Side-chain replacements in a nanobody against a DUF4325 protein

The target was a DUF4325 domain-containing protein from unclassified Bdellovibrionales, and the sequence used may represent one domain of it. The binder was a 121-residue nanobody, numbered sequentially and not by an antibody scheme.

Target sequence: MKILMMNKYGSVLTGREFGKDTMEKIARNIEYPVCLDFLGVNSLGSSFADEVIIPIAKNQQNKITVQNVKTAVWDCLQDVATDGGIEIDRSIT

Starting nanobody: QVQLVETGGGSVQAGDSLTLSCAASERIPRLYALGWYRQVPGKEREPVAALIVRDGSTNYADSVEGRFTISRDNAKNTMYLRMSSLKPEDTAVYYCAAYEAENELHVTQYWGQGTQVTVSS

Predicted structure:
């Protein structure tokens, strides 16, 4: 499983347009399946997550693994996953 | 292939300090991040501490913040976990991990084989 480091895009990941722009960059080179690592990410917005996390999960059977998530980031991810109909797990692999 | 070897584990008493070392068999080009993880038998491995090489920023699990410090020595290809004020609940197998940038998007993760830390009351 490949690992994608989200802090490459900043410590504050918010906004729908930023999410769309980020996903365009990711989509060019992404190799599924991926695990997302949130080390150094202090804030995650639901609009950003809608545009990035949901499309990634949908390209890997509606399931995604995340790691190194702070509580606030994890809470956001769980809400987005529930609303988007994807399964999300925390793991280290 | 890069090999990671943890050392410095052992048995100590609550309140003691212990420093773990993780040596890489060779320099990791494009090193992105370093981490320490721990596992209690029957539970999932959990993150303890991580260091992003680019800016030196660190992240710690809530249960160890203020007590544990991750650091590295570039010249020796070695990272460390200094553990102070140890508690019985810190008892676990500790693993080091390194993240090497594979391309502009992905990393390759390397794992050590683990070292036991046991903290008695």
């Amino acid at each position: 499983m490949k690992i994608l480091m989200m802090n490459k895009y900043g410590s504050v990941l918010t906004g729908r347009e930023f999410g769309k722009d980020t996903m365009e960059k990711i989509a060019r080179n992404i190799e599924y399946p991926v695990c997302l690592d949130f080390l150094g990410v202090n804030s995650l917005g639901s609009s950003f997550a809608d545009e990035v996390i949901i499309p990634i999960a949908k390209n890997q059977q509606n399931k995604i693994t995340v790691q190194n998530v702070k509580t606030a980031v994890w809470d956001c991810l769980q809400d987005v996953a529930t609303d988007g109909g994807i399964e999300i797990d925390r793991s280290i692999t | 292939q890069v090999q990671l070897v943890e050392t410095g584990g052992g048995s100590v008493q609550a309140g003691d300090s212990l420093t773990l070392s993780c040596a890489a068999s060779e320099r990791i080009p494009r090193l992105y991040a370093l981490g320490w993880y721990r596992q209690v038998p029957g539970k999932e491995r959990e993150p303890v501490a991580a260091l992003i090489v680019r800016d030196g920023s660190t992240n710690y699990a809530d249960s160890v913040e203020g007590r544990f410090t991750i650091s590295r020595d570039n010249a020796k290809n070695t990272m460390y976990l200094r553990m102070s004020s140890l508690k019985p609940e810190d008892t676990a197998v500790y693993y080091c991990a390194a993240y090497e940038a594979e391309n502009e998007l992905h990393v390759t993760q390397y794992w050590g084989q683990g070292t036991q830390v046991t903290v008695s009351s």

The site included a target strand running from Lys2 to Met5, helical residues such as Asn7, Lys8, Ile26 and Asn29, and loop residues such as Ile30, Glu31 and Leu39. In the starting model, the nanobody's CDR3 lay along the strand, with its Val107 pairing backbone to backbone with target Ile3. All structures and effects came from computational assessment of the interface, not from experiment. Each mutant was compared with the parent sequence, meaning the best design up to that point.

Leu105Glu, in CDR3, was predicted to be neutral, and the parent sequence was kept. The leucine had rested against target Leu4, Ile26, Asn29 and Ile30, a mostly nonpolar patch that would not usually suit a carboxylate. The mutant could not be placed reliably on the target, so contacts did not explain the tolerance.

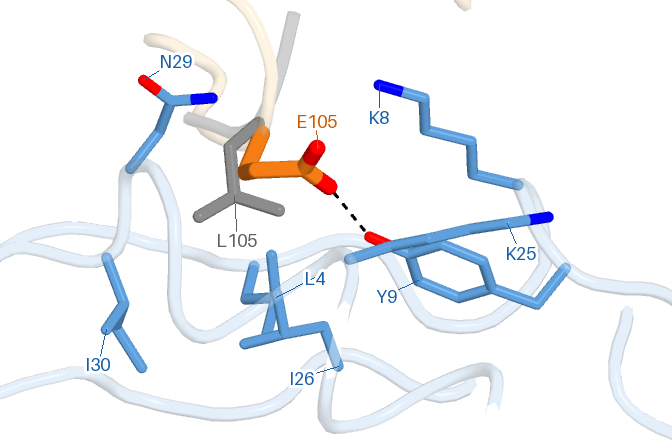
Leu105Glu near target Leu4, Ile26, Asn29 and Ile30, with the old side chain in gray, the new one in orange and target residues in blue. These views use one predicted model apiece and draw its polar contacts as dashes; the discussion ignores those that don't recur across predictions.

Tyr32Leu in CDR1, with Tyr99Ser and His106Phe in CDR3, was predicted to impair binding. In the parent sequence, Tyr32 had hydrogen-bonded to target Asn7 and His106 to the backbone of target Glu31, while Tyr99 only grazed the target. Leucine and phenylalanine side chains cannot form those bonds, which may have mattered, but the mutant's pose was uncertain and no single replacement could be blamed.

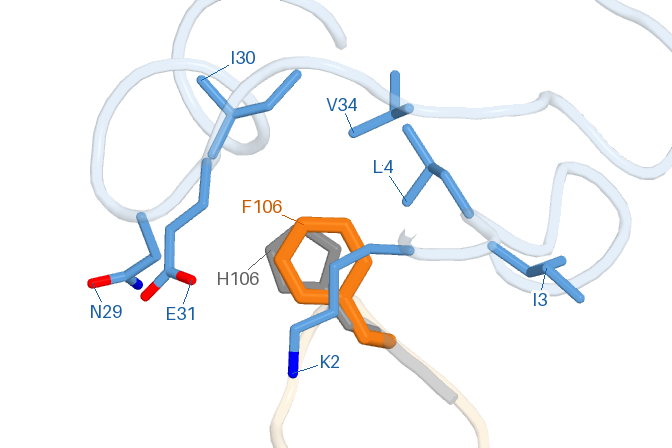
His106Phe beside target Lys2, Ile30 and Glu31.

Tyr99Ile alone was predicted to be deleterious. The tyrosine had made only marginal contact with target Asp37 and Asn68, and the mutant gave no dependable model of the complex. A beta-branched residue might have disturbed the base of CDR3, but the contacts left the cause open.

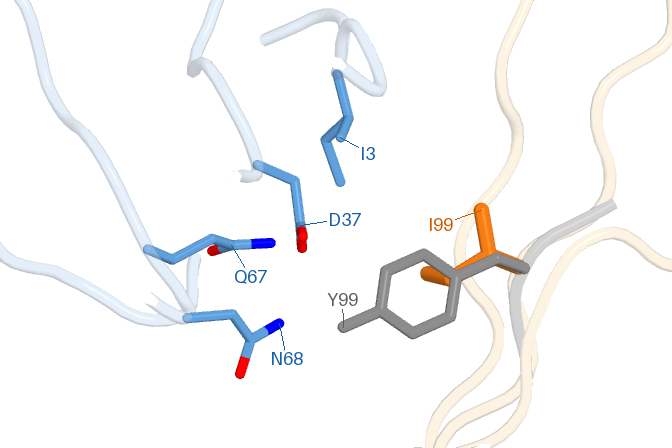
Tyr99Ile, overlaid on the parent's pose, near target Asp37 and Asn68.

Ala50Glu in CDR2, with Asn103Gly and His106Tyr in CDR3, was predicted to improve binding greatly, and this mutant became the parent sequence. Glu50 lay against target Leu39 as the alanine had, and Gly103 gave up a faint contact with target Glu31. Tyr106 kept the hydrogen bond to the Glu31 backbone but lay along target Lys2, Ile3 and Leu4, whereas histidine had touched Lys2, Ile30 and Glu31. Elsewhere, binder Tyr32 and Arg54 gained hydrogen bonds to the target's Leu39 backbone and Asn7, respectively. The larger ring plausibly covered the strand better, although the three replacements were not separated.

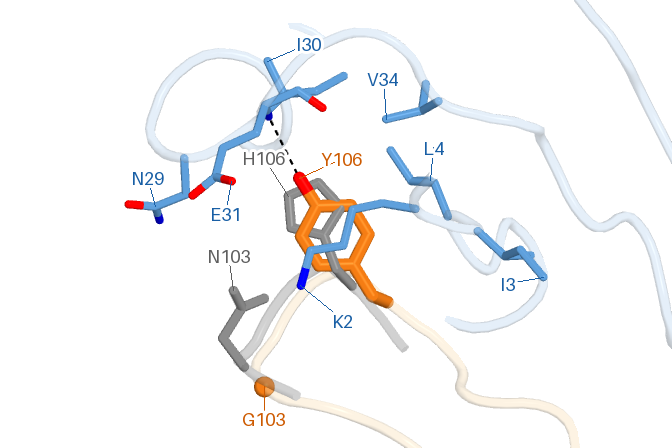
His106Tyr and Asn103Gly with target Lys2, Ile3, Leu4 and Glu31.

The combination of Glu50Ala, Tyr106Phe and Gln109Glu was predicted to be neutral and was not carried forward. Ala50 still met target Leu39. Phe106 lost the hydrogen bond to target Glu31 but added packing against Ile30, Glu31 and Val34. Glu109, in CDR3, kept the glutamine's bond to target Gln67 while bringing a negative charge near target Asp37, and binder Glu44 gained a salt bridge to target Arg90. Gains and losses may have cancelled.

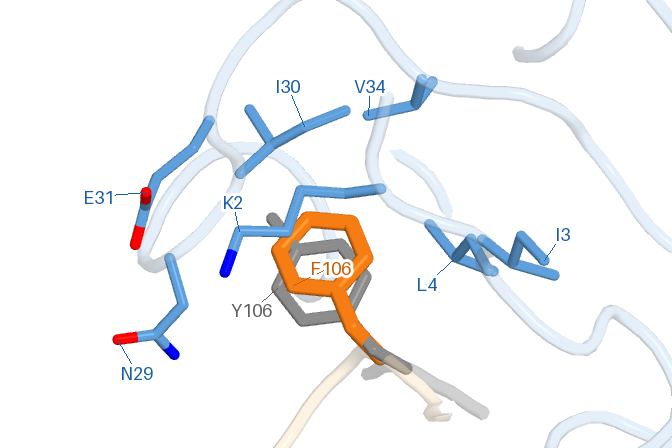
Tyr106Phe among target Lys2, Leu4, Ile30, Glu31 and Val34.

Ala33Val, in CDR1, was predicted to impair binding. The alanine had sat against target Leu39, which the larger valine scarcely reached. Binder Tyr32 lost its bond to the Leu39 backbone, and binder Ile52 lost contact with target Leu39 and Gly40. The branched side chain seemed to push this part of the nanobody away from the target loop.

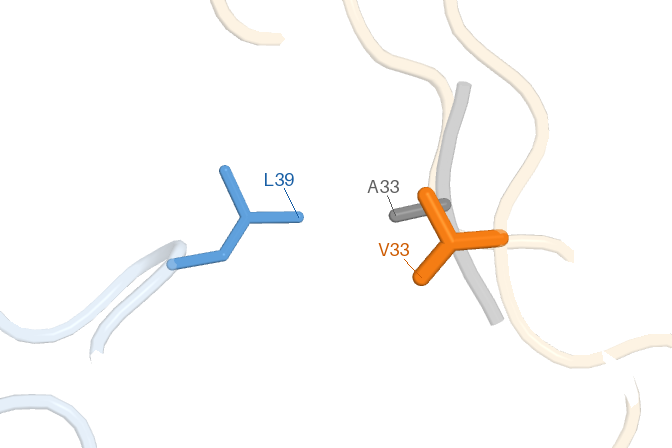
Ala33Val next to target Leu39.

For Gln109His, the predicted effect was neutral, and the parent sequence stayed. The glutamine had touched target Ile3 and hydrogen-bonded to Gln67, whereas the histidine only brushed them. Those contacts apparently contributed little.

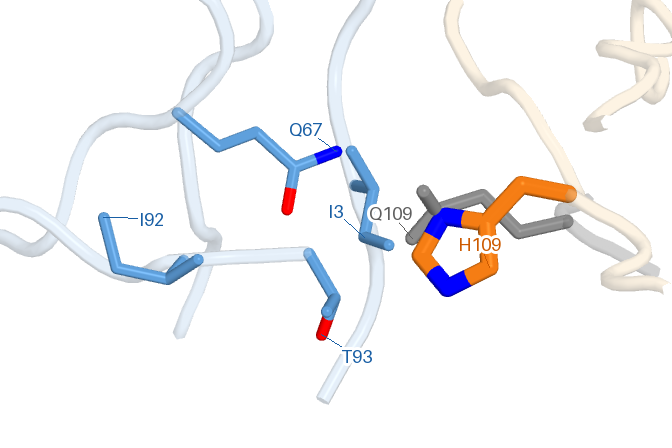
Gln109His near target Ile3, Gln67, Ile92 and Thr93.

Glu50Met was predicted to be deleterious. Both side chains packed against target Leu39, but the hydrogen bond from binder Arg54 to target Asn7 disappeared. Matching a leucine with a long nonpolar side chain thus brought no advantage, perhaps because it unsettled the rest of CDR2.

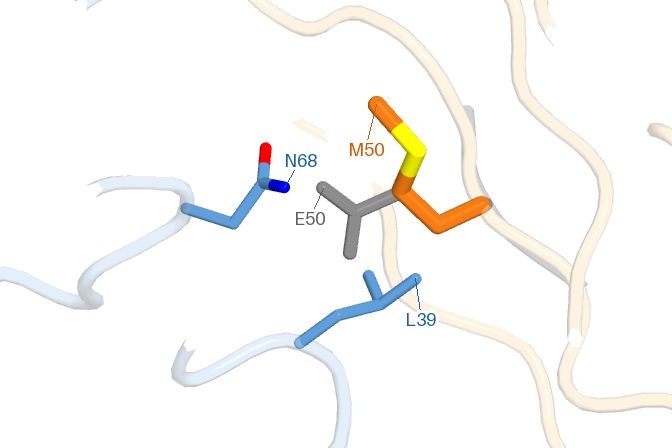
Glu50Met with target Leu39 and Asn68.

Glu50Asp was predicted to be strongly beneficial and gave the new parent sequence. The aspartate touched target Leu39 just as the glutamate had, and no other contact changed, so the contacts did not account for the gain. One possibility was that a carboxylate on a side chain shorter by one methylene fitted the space with less strain.

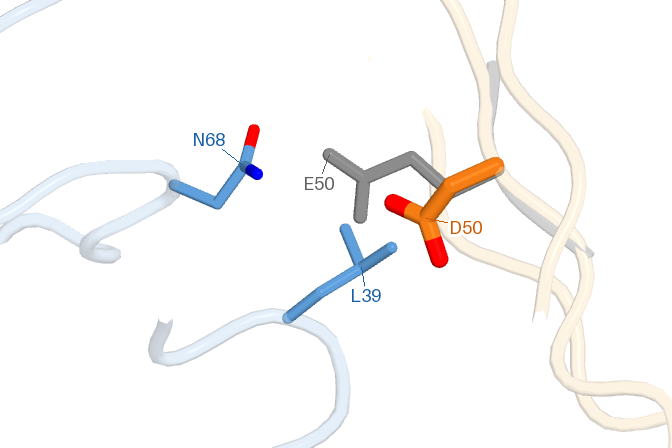
Glu50Asp with target Leu39 and Asn68.

Tyr106Leu was predicted to impair binding severely. The leucine still lay along target Lys2, Ile3 and Leu4 and also reached Val34, but the hydrogen bond to the Glu31 backbone was gone. Binder Tyr32 and Ile52 also lost contacts with the target's Leu39 loop. Nonpolar bulk alone appeared to be a poor substitute for a flat ring with a polar tip.

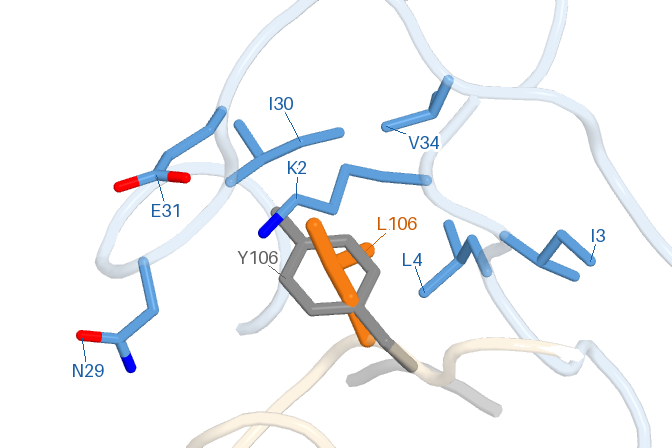
Tyr106Leu among target Lys2, Ile3, Leu4, Glu31 and Val34.

Together, Pro29Leu, Tyr106Phe and Gln109Glu were predicted to be strongly deleterious. Binder position 29, in CDR1, made no lasting target contact before or after. Phe106 again traded its hydrogen bond for wider packing, and Glu109 again approached target Asp37, this time without bonding to Gln67. Those two replacements had been tolerated alongside Glu50Ala, so the difference could have come from losing the proline's restraint on CDR1 or from the different residue at position 50.

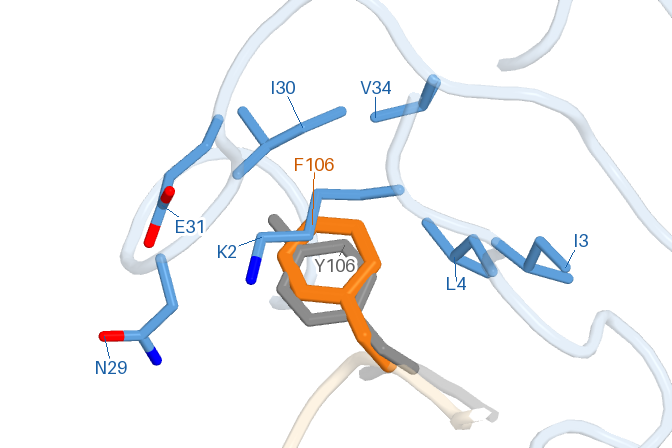
Tyr106Phe beside target Lys2, Ile3, Leu4, Ile30, Glu31 and Val34.

Tyr106Ala was predicted to impair binding greatly. It removed both the ring that had covered target Lys2 to Leu4 and the hydroxyl available to the Glu31 backbone. No reliable pose emerged for the mutant, consistent with the tyrosine acting as an anchor.

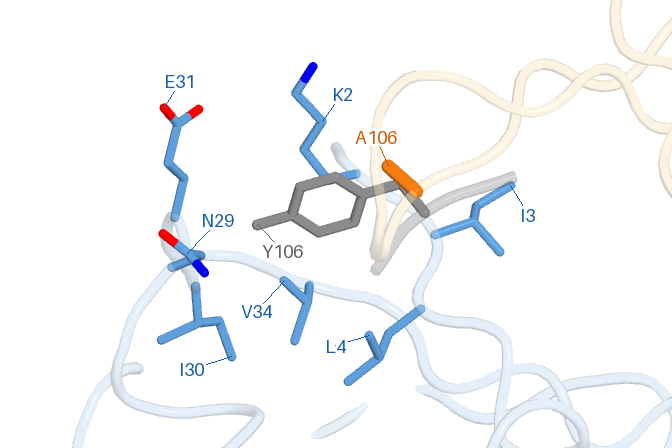
Tyr106Ala near target Lys2, Ile3, Leu4 and Glu31.

A mutant carrying Asn59Asp in CDR2, Tyr99Asp and Tyr106His was predicted to be highly deleterious. In the parent sequence, Asn59 touched target Lys70, Tyr99 by now met target Leu39 and hydrogen-bonded to Asn68, and Tyr106 covered the strand. An aspartate near a lysine could be favorable, but the loss of two tyrosines may have outweighed any such gain. The mutant's placement was too uncertain to tell.

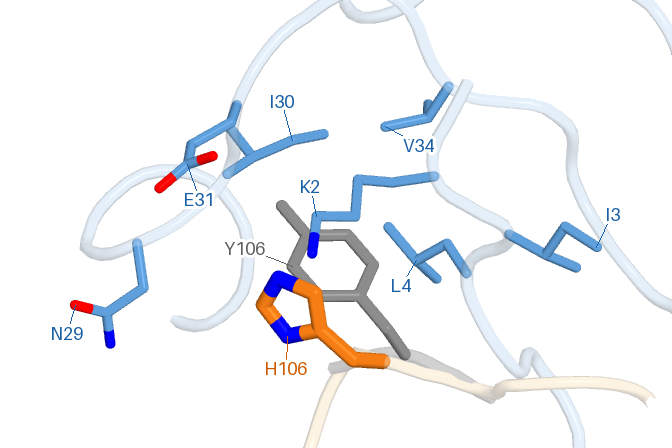
Tyr106His, overlaid on the parent's pose, with target Lys2, Ile3, Leu4 and Glu31.

Gln109Arg was predicted to impair binding. The arginine kept the contacts with target Ile3 and Gln67 and added a hydrogen bond to the backbone of Ile92, which binder Tyr37 and Trp111 now also touched. However, binder Tyr32 exchanged its bond to the target's Leu39 backbone for one to Lys8, and binder Ala101 left target Met5. New contacts at the edge may have come at the expense of the fit at the center.

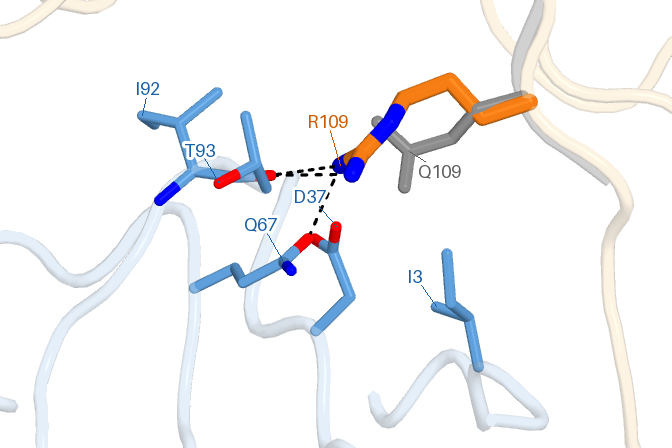
Gln109Arg near target Ile3, Asp37, Gln67 and Ile92.

Tyr32Asn was predicted to improve binding and was taken into the parent sequence. The asparagine kept the hydrogen bond to target Asn7 but gave up the tyrosine's packing there and its bond to the Leu39 backbone. Binder Tyr99 replaced Ala101 against target Met5, and binder Gln109 lost its contacts. A smaller polar residue may have let the surfaces settle together, although the contacts alone did not make the benefit obvious.

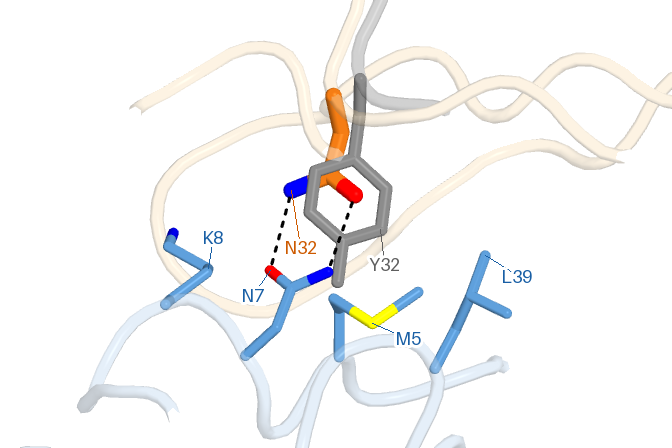
Tyr32Asn with target Met5, Asn7, Lys8 and Leu39.

Asp50Thr, Tyr99His and Leu105Arg in combination were predicted to be strongly deleterious. Thr50 still touched target Leu39, but His99 lost the tyrosine's packing against target Met5 and Leu39 and its bond to Asn68. Arg105 kept the backbone pairing with target Met5 and bonded to the Ile26 backbone, while giving up nonpolar contact with Ile26 and Ile30. Binder Asn32 also lost its bond to target Asn7. Polar contacts gained elsewhere apparently did not compensate, and the loss could not be assigned to one replacement.

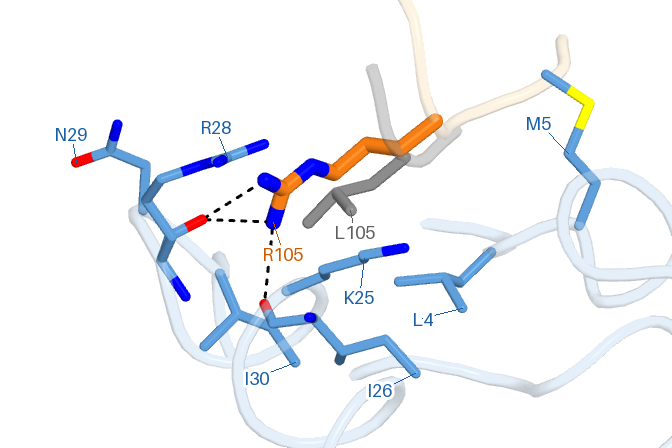
Leu105Arg near target Met5, Ile26, Asn29 and Ile30.

The best design overall carried Tyr32Asn, Ala50Asp, Asn103Gly and His106Tyr relative to the start. It was predicted to bind far better than the starting nanobody, and its interface was modelled with confidence.

Final nanobody: QVQLVETGGGSVQAGDSLTLSCAASERIPRLNALGWYRQVPGKEREPVADLIVRDGSTNYADSVEGRFTISRDNAKNTMYLRMSSLKPEDTAVYYCAAYEAEGELYVTQYWGQGTQVTVSS

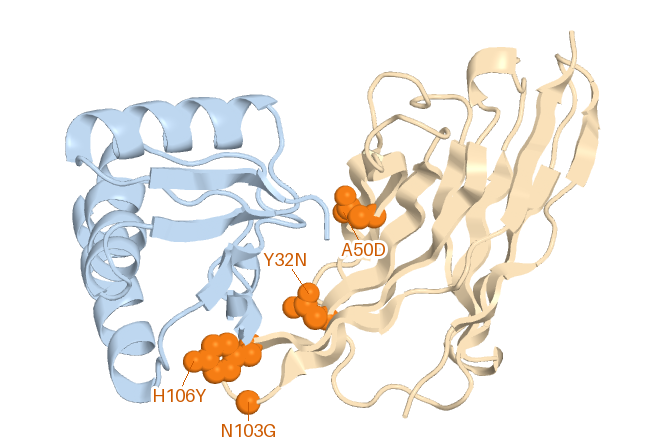
The whole final complex, with the target in pale blue, the nanobody in pale orange and the side chains that differ from the start as orange spheres.

Overall, the predictions favored a CDR3 that paired its backbone with the target strand through Leu105 and Val107, covered the nearby nonpolar surface, and offered Glu102 to target Lys2. Tyrosine was the preferred residue at binder position 106, lying along the strand and bonding to the backbone of target Glu31. Tyrosine was also preferred at 99, against target Met5, Leu39 and Asn68. Around target Leu39 and Asn7, the models favored short binder side chains: aspartate at 50, alanine at 33 and a hydrogen-bonding asparagine at 32. The contribution of Gly103 was never isolated.

The predictions disfavored aliphatic residues at binder positions 99 and 106, valine at 33, methionine at 50 and arginine at 109, although histidine was tolerated at 109 and, in the starting design, glutamate at 105. Added bulk or extra contacts were not in themselves a reliable route to better predicted binding.